The target was basic blue protein from Malvaceae.

Target sequence: MRRRAIIMVILMVLQFGAIHSKPTTYMVGDEDGWDSGLDMEGWTKGKTFHAGDFLVFTYDGQQFDVAVVNQTGHDSCSLNEGAKVFHSGNDKIQLAFGANYFIDTVADLCAAGMKMAINATAPPPSV

Starting antibody Fv, numbered sequentially along each chain: VH: QVQLVQSGAEVKKPGASVKVSCKAFGYTSTKSVIHWVRQAPGQGLEWVGWINFKSGKINYAQKFQGRVTMTRDTSISTAYMELSRLRSDDTAVYYCARRRNGILQLDIWGQGTMVTVSS VL: DIQMTQSPSSVSASVGDRVTIACRASESIGSRLNWYQQRPGKAPQLLIYAASNLESGVPSRFSGSGSGTDFTLTINSLQPEDFATYYCQQAYGFSTTFGGGTKLEIK

A model of the two together, with the target as the first chain:
């Protein structure tokens, strides 16, 4: 790779956050929120998620919660070490690059569909 | 007015099947799950299962697995519960009850359908 | 399945009395417990959700408390219309079970 091309790639990487479009905020489940009656994976279909985007989880904190887990936690509907648990009823959570996993900590609710796996790609360039 | 209206009383012989309907009024039926709950004469409430109006997903109590079928027709906002191979201890009032999206409680109940199984 | 045990199975009380009904879950359900009233010949009606929240239109003489495995429904200053059977329900996920019921009889 030519020295100028390598320098250009490095500069683009270093300025990554400064040249990207503003994050998108998604209302999880739209008007229905984080919901035991819906398949939350169905809500993700047809959407494109980018790193730095926000998810807003709206729910009754007395009946539901939200946990950010790893793949094992998502697949087994359990809390892995280092999982973050939210129960405020209105949580704004930023997507990391790559795979993001969310569950309700109640195993029966999670297994029935209160779980999501979201792959967040690199944000698009600013227009 | 939000309500659930069920089909009328049924009298069946042992070994037959019964299909009870539950029609939703006054709200968007696809934003709810319909639970079915039965009550034998003089007895408590027994959960039978639920159906998601939008997706058609079901969950049956283990006791009824293999004998119950729940369906819905979204075009007429109606849920159905069919119980096969009836026996005398299936004699009960069968209720439908709504769980709307975002809650776990059953906030609206149908009037109940008496199903009598006798020889 | 999570088993729900209600006690007592029946109670006799007078108008104006305070009545307490207990419900116990076989394992922790947090606050995911609902209470229903069923008057004779009628469908059940929601009274309390999530252990302690009154459903809209329910008189303030009803209250609920508890978390984990032990829950209580309290009726202050019992009225004639409170003559009914009361059921608890665990709402710990999609699978649900009811308590055996408590029949409240007015002396």

All structures and binding outcomes here were predicted by computer, not measured.

The first candidate combined heavy N101F and light T96W. Heavy Asn101 had rested against target Asp35, while light Thr96 had no stable contact with the target. Upon these changes, the complex was predicted to form more readily, and this became the best design so far. Heavy Phe101 covered target Asp32, Asp35 and Leu38, and heavy Lys54 and Arg99 gained salt bridges to target Asp32 and Asp35, respectively. The broader ring probably helped, although light Trp96, which made no lasting contact, may have contributed indirectly.

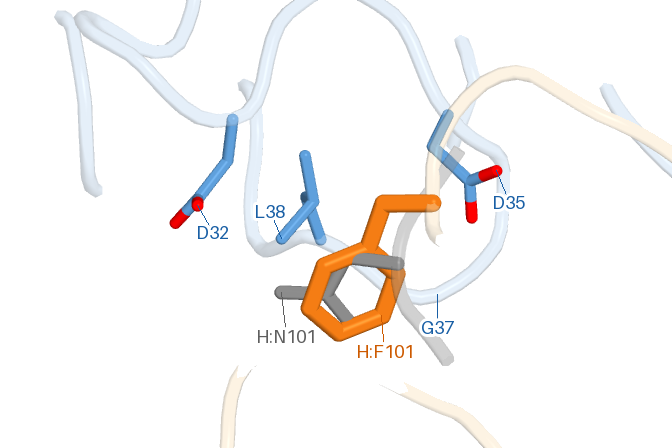
Heavy N101F is shown with the old side chain in gray, the new in orange, and target Asp32, Asp35, Gly37 and Leu38 in blue. Here and below, any dashes link polar atoms that lie close in one sampled model; the description keeps to bonds found in a majority of the models.

Next came heavy F101R and G102F. Besides the ring contacts of heavy Phe101, this stretch had provided hydrogen bonds from the heavy Gly102 backbone to target Asp35 and the backbone of target Asp60. Predicted binding strength seemed far lower than for the best design so far. The antibody could not be placed reliably on the target, so no contacts could explain the loss.

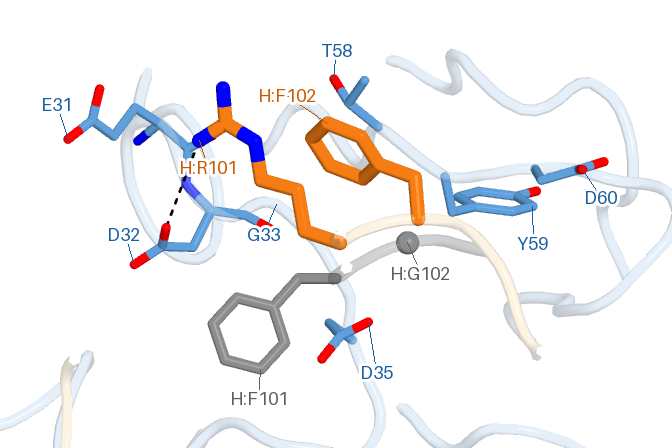
Heavy F101R and G102F are shown near target Asp32, Asp35, Tyr59 and Asp60.

Heavy K31M and L104Y replaced a lysine that formed salt bridges with target Glu31 and Asp32, and a leucine that lay against target Gln63 and Phe64, its backbone bonded to Gln63. Calculations indicated that the pair disfavored complex formation. Heavy Met31 lost touch with the target, while heavy Tyr104 reached target Leu109 but gave up the backbone bond. Light Phe94 also lost its contact with that leucine. Either the missing polar bonds or crowding by the tyrosine could have been responsible.

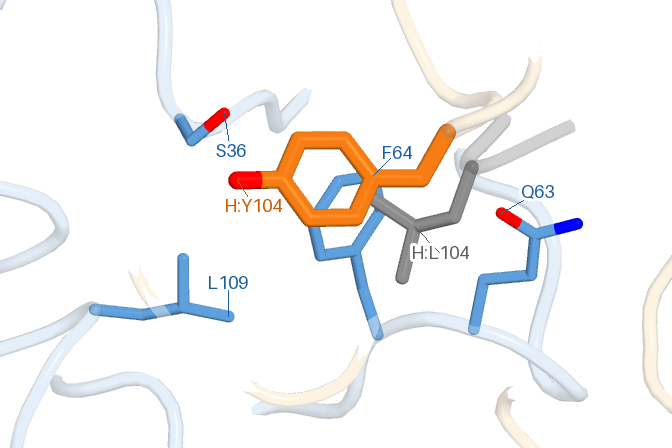
Heavy L104Y is shown beside target Ser36, Gln63, Phe64 and Leu109.

Light R32Y and Y92R followed. Light Arg32 had bonded to the backbone of target Gln63 and paired with target Asp65, while light Tyr92 leaned on target Val106. With these changes, the modelled complex formed less readily. Light Tyr32 kept the hydrogen bond and reached target Val106 but could not form the salt bridge, and light Arg92 only grazed target Asp108. Light-chain contacts with target Gln62 also disappeared, suggesting a wider disturbance.

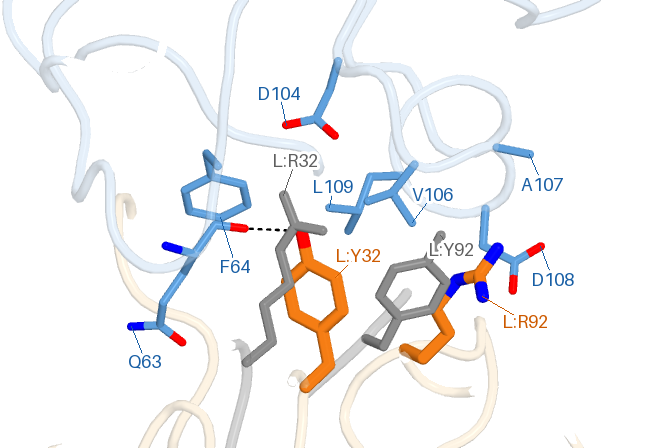
Light R32Y and Y92R are shown near target Gln63, Val106 and Asp108.

Another candidate joined heavy G102L to light R32F, changing the glycine bonded to target Asp35 and Asp60 and the arginine that held target Gln63 and Asp65. Its computed binding was far weaker than that of the best design so far. No dependable bound arrangement emerged, and the two changes could not be judged separately.

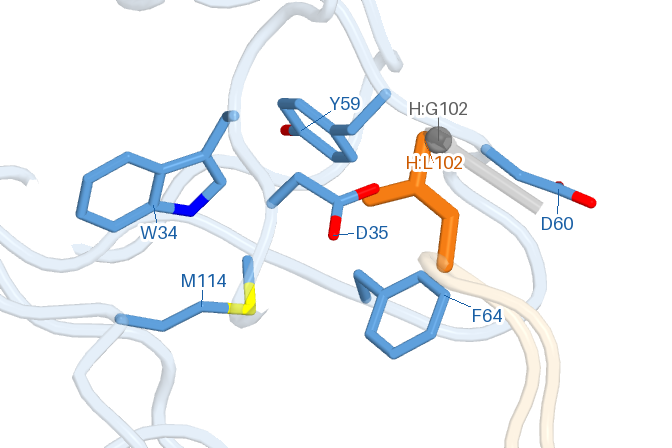
Heavy G102L is shown among target Trp34, Asp35, Tyr59 and Asp60.

Heavy N52H and R99Y altered an asparagine bonded to the backbone of target Gly37 and an arginine paired with target Asp35. According to the calculations, they strongly disfavored complex formation. The binding geometry was left uncertain. Removing the positive charge opposite target Asp35 was one plausible cause, though the histidine could also have mattered.

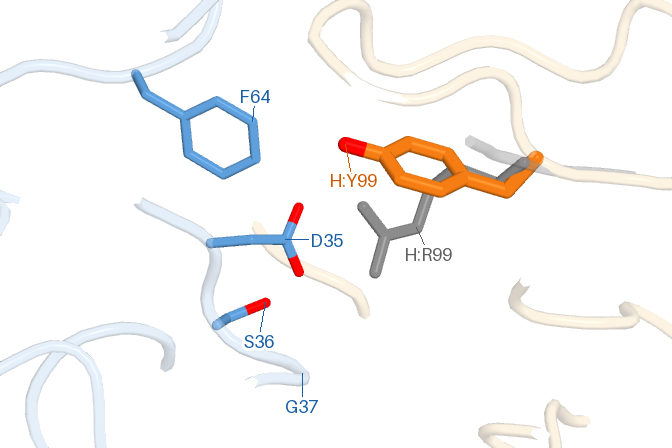
Heavy R99Y, overlaid on the earlier design's pose, is shown with target Asp35, Ser36, Gly37 and Phe64.

Heavy K31H and F53P changed the lysine that bridged target Glu31 and Asp32, and a phenylalanine with no persistent target contact. The complex was predicted to form more readily, and both changes were carried forward. Heavy His31 sat against both acidic residues and hydrogen-bonded to target Asp32, while heavy Lys57 gained bonds to the backbone of target Ser36 and Leu38. Histidine apparently preserved a useful polar contact, and proline may have steadied the loop bearing heavy Lys57, but neither was tested alone.

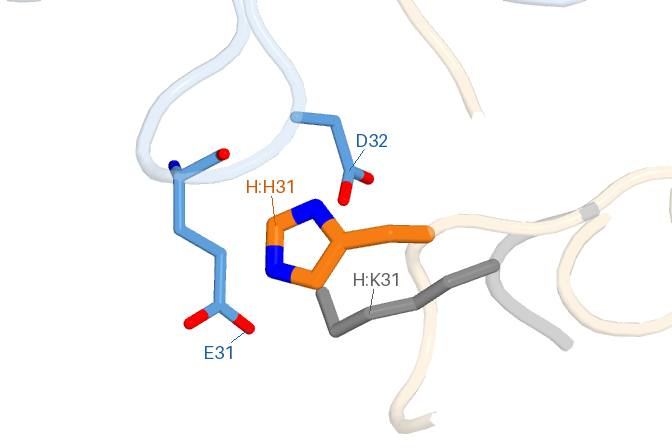
Heavy K31H is shown beside target Glu31 and Asp32.

Light N53Q and Y92N replaced an asparagine hydrogen-bonded to target Gln62 and the tyrosine on target Val106. Expected binding strength seemed level with the best design so far, and the pair was not kept. Light Gln53 rested against target Gln62, light Asn92 merely brushed the target, and light Arg32 lost salt bridges to target Asp65 and Asp104. Unless the changes offset each other, neither the ring nor those bridges appeared essential.

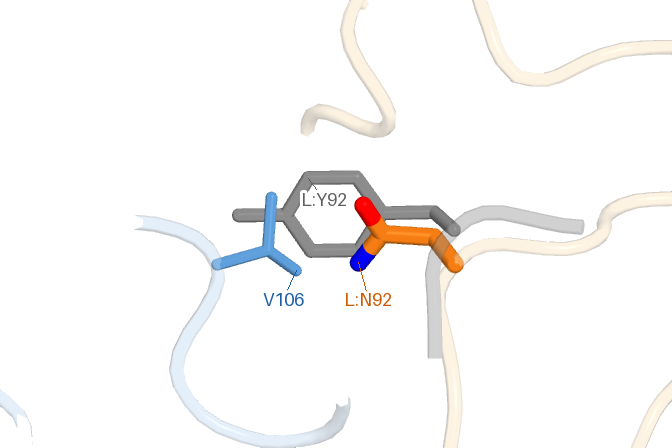
Light Y92N is shown next to target Val106.

Heavy F101K and L104F changed the ring covering target Asp32, Asp35 and Leu38, and the leucine against target Gln63 and Phe64. Calculations indicated that this greatly disfavored complex formation. They yielded no trustworthy placement. As with the earlier arginine, a positive charge at heavy 101 may have been a poor substitute for a flat ring, even near acidic residues, but both candidates carried a second change.

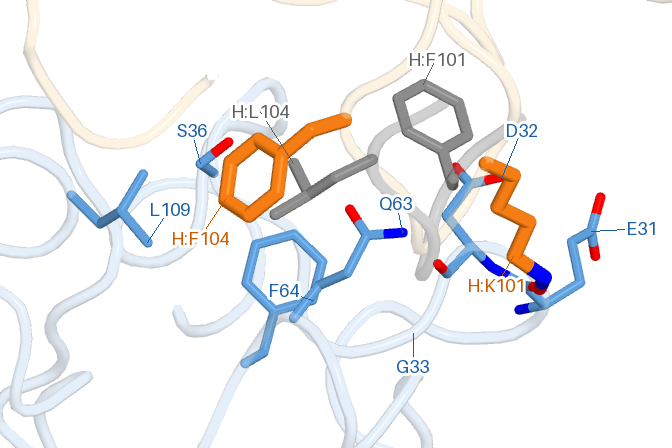
Heavy F101K and L104F are shown near target Asp32, Gln63, Phe64 and Leu109.

Heavy W50Y and G102I replaced a tryptophan lying on target Gly37 and the glycine bonded to target Asp35 and Asp60. Upon these changes, the modelled complex formed far less readily. Yet those contacts survived, heavy Tyr50 added a bond to the backbone of target Ser36, and heavy Ile102 met target Gly33, Thr58 and Tyr59. These contacts did not explain the drop, although a branched side chain may have strained the fit.

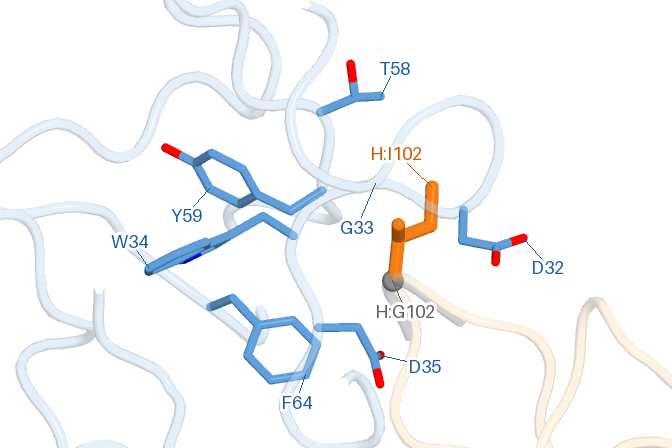
Heavy G102I is shown among target Gly33, Asp35, Thr58 and Tyr59.

Light F94L changed a single residue, whose ring had nestled against Asp108, Leu109 and Ala112 in a target helix. Predicted binding strength seemed higher than for the best design so far, and the change was kept. Light Leu94 touched the same residues and made a backbone hydrogen bond to target Asp108, although light Arg32 lost its salt bridges. The smaller hydrophobic side chain probably let the loop settle more comfortably against the helix.

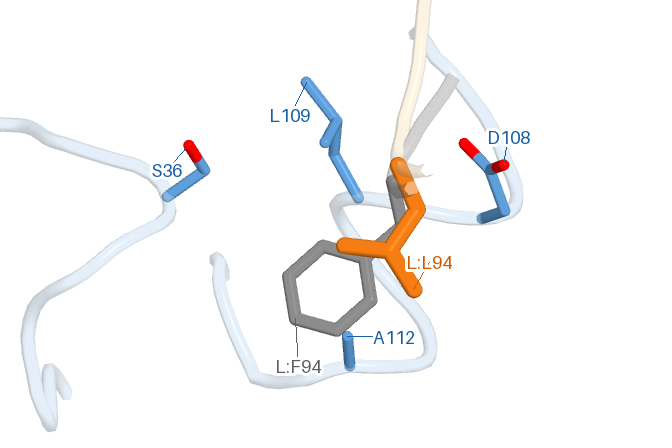
Light F94L is shown with target Ser36, Asp108, Leu109 and Ala112.

Light A50Q enlarged an alanine tucked against target Gln62 and Gln63. In the calculations, this disfavored complex formation. The glutamine retained both contacts and added a hydrogen bond to target Asp60. That bond may not have repaid the cost of immobilizing a longer polar side chain and stripping away its water.

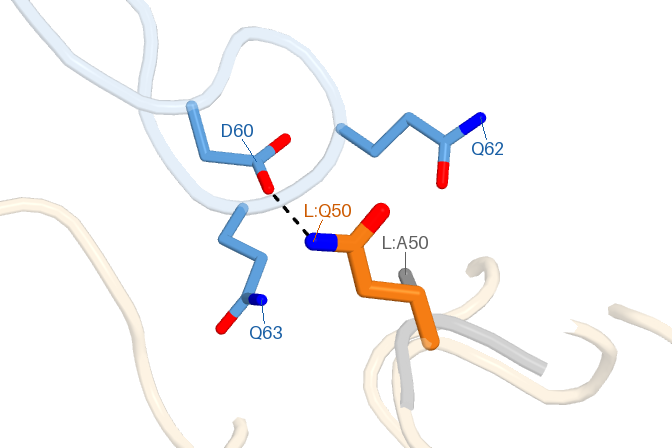
Light A50Q is shown beside target Asp60, Gln62 and Gln63.

Heavy L104H replaced the leucine that contacted target Gln63 and Phe64. The complex was predicted to form about as readily, and leucine stayed. Histidine touched both residues but lacked the backbone bond to target Gln63, while light Arg32 regained its salt bridge to target Asp65. The loss and gain may have balanced.

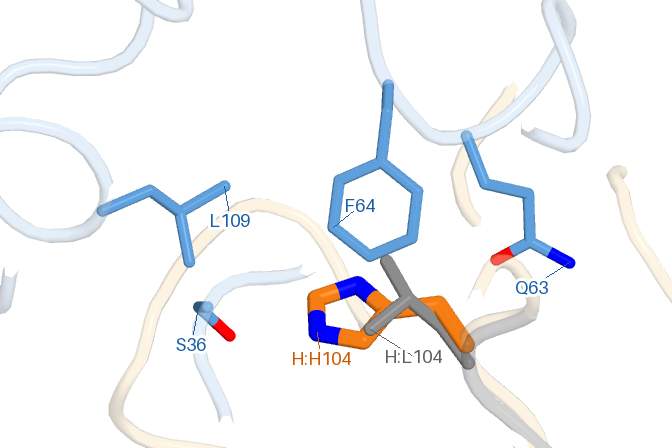
Heavy L104H is shown near target Ser36, Gln63, Phe64 and Leu109.

Heavy Q105G came with light S95R. The glutamine had hydrogen-bonded to target Gln63, and the serine had only skimmed target Asp108. Computed binding strength seemed lower than for the best design so far. Heavy Gly105 no longer engaged the target, and light Arg95 formed no salt bridge with the nearby aspartate. The lost bond or a looser heavy loop was a plausible cause, though neither change was isolated.

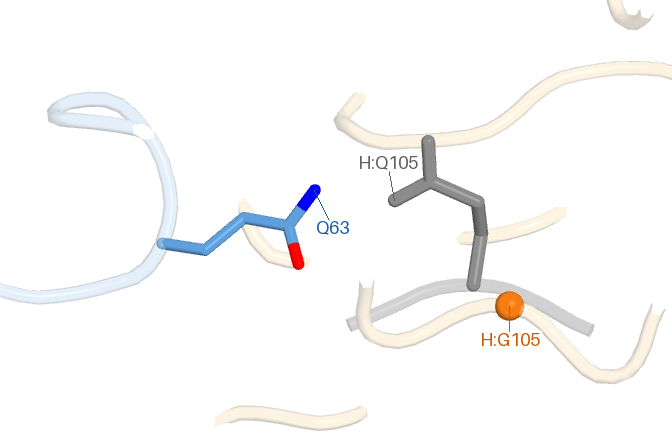
Heavy Q105G is shown next to target Gln63.

Heavy G102L was then tried alone, at the glycine whose backbone held target Asp35 and Asp60. Calculations indicated that it strongly disfavored complex formation. Both hydrogen bonds persisted, and the leucine pressed against target Asp32, Gly33, Thr58 and Tyr59. Every replacement of this glycine had fared badly, and here no second change shared the blame. The loop probably needed either glycine's small size or the backbone angles it permits.

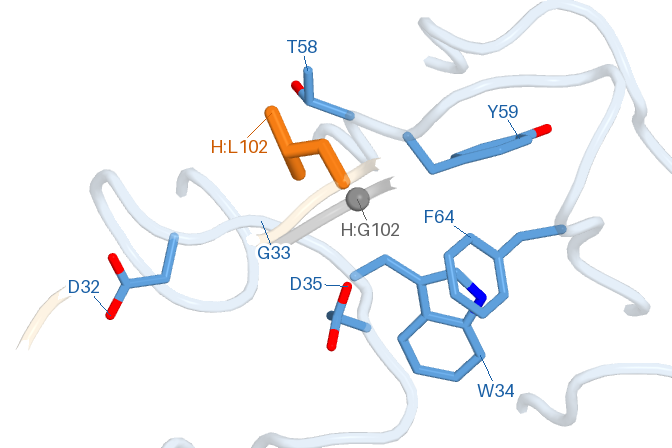
Heavy G102L is shown among target Asp32, Gly33, Thr58 and Tyr59.

Heavy I103P changed an isoleucine in only glancing contact with target Asp35, Asp60, Gln63 and Phe64. With proline there, the modelled complex formed less readily. Its own contacts remained faint, and neighboring heavy Gly102 lost its bond to the backbone of target Asp60. Proline's rigid ring likely bent the loop out of register.

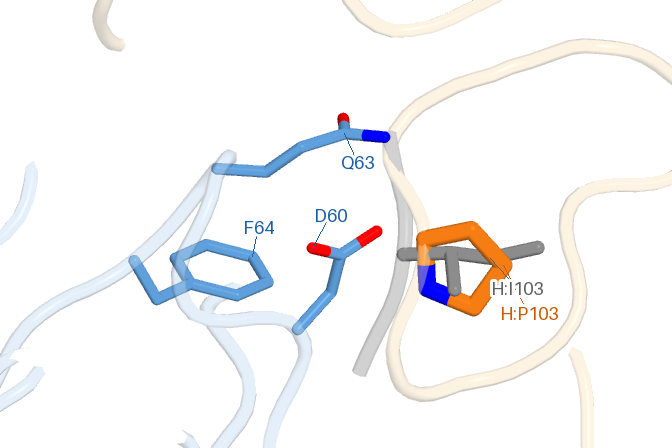
Heavy I103P is shown with target Asp60, Gln63 and Phe64.

Heavy R99Q and light N53T replaced the arginine paired with target Asp35 and the asparagine bonded to target Gln62. Predicted binding strength seemed far lower than for the best design so far. Both new residues hydrogen-bonded to the same partners, but the salt bridge was gone, as was the bond from heavy Gln105 to target Gln63. Together with heavy R99Y, this suggested that the charge mattered, although both candidates involved another change.

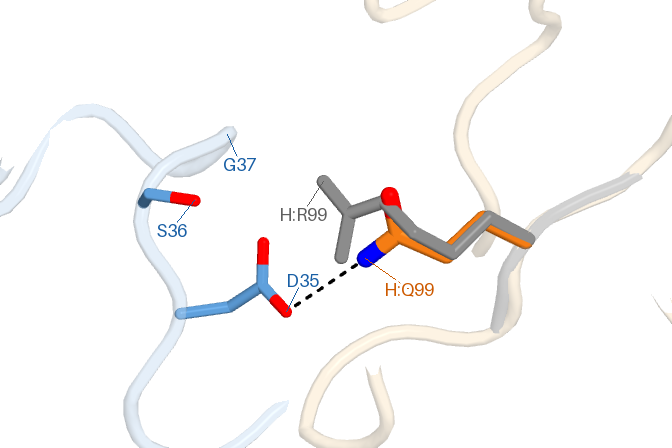
Heavy R99Q is shown beside target Asp35, Ser36 and Gly37.

The best design overall carried heavy K31H, F53P and N101F with light F94L and T96W. It had a confidently modelled interface and was predicted to bind far better than the start.

Final sequence: VH: QVQLVQSGAEVKKPGASVKVSCKAFGYTSTHSVIHWVRQAPGQGLEWVGWINPKSGKINYAQKFQGRVTMTRDTSISTAYMELSRLRSDDTAVYYCARRRFGILQLDIWGQGTMVTVSS VL: DIQMTQSPSSVSASVGDRVTIACRASESIGSRLNWYQQRPGKAPQLLIYAASNLESGVPSRFSGSGSGTDFTLTINSLQPEDFATYYCQQAYGLSWTFGGGTKLEIK

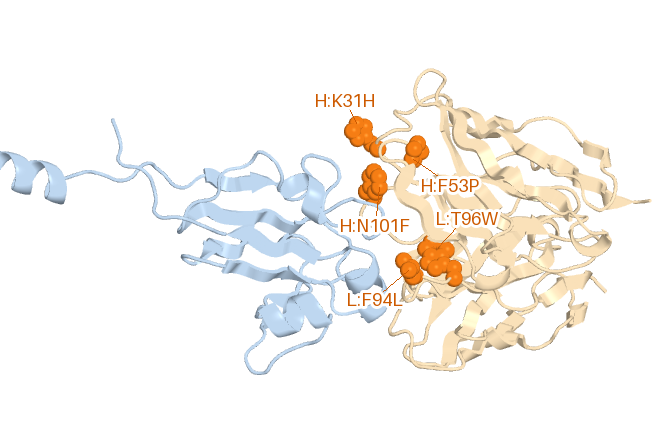
The final complex is shown with the target in pale blue, the antibody in pale orange, and side chains differing from the start as orange spheres.

The predictions favored a binder whose third heavy loop fitted closely against the target loops around Asp35 and Asp60 to Phe64. The clearest preference was for glycine at heavy 102. Paired changes also pointed to arginine at heavy 99 facing target Asp35, an aromatic ring at heavy 101, and glutamine at heavy 105 bonding to target Gln63. Heavy 104 accepted leucine or histidine. Around this core, the predictions favored leucine over phenylalanine at light 94 against the target helix, a small residue at light 50, and histidine at heavy 31 beside target Glu31 and Asp32, together with proline at heavy 53.

The changes to avoid were bulk at heavy 102, proline at heavy 103 and glutamine at light 50, and less certainly a neutral residue at heavy 99, a positive charge at heavy 101 or a large aromatic ring at heavy 104. Against this target, extra contacts alone did not ensure better predicted binding.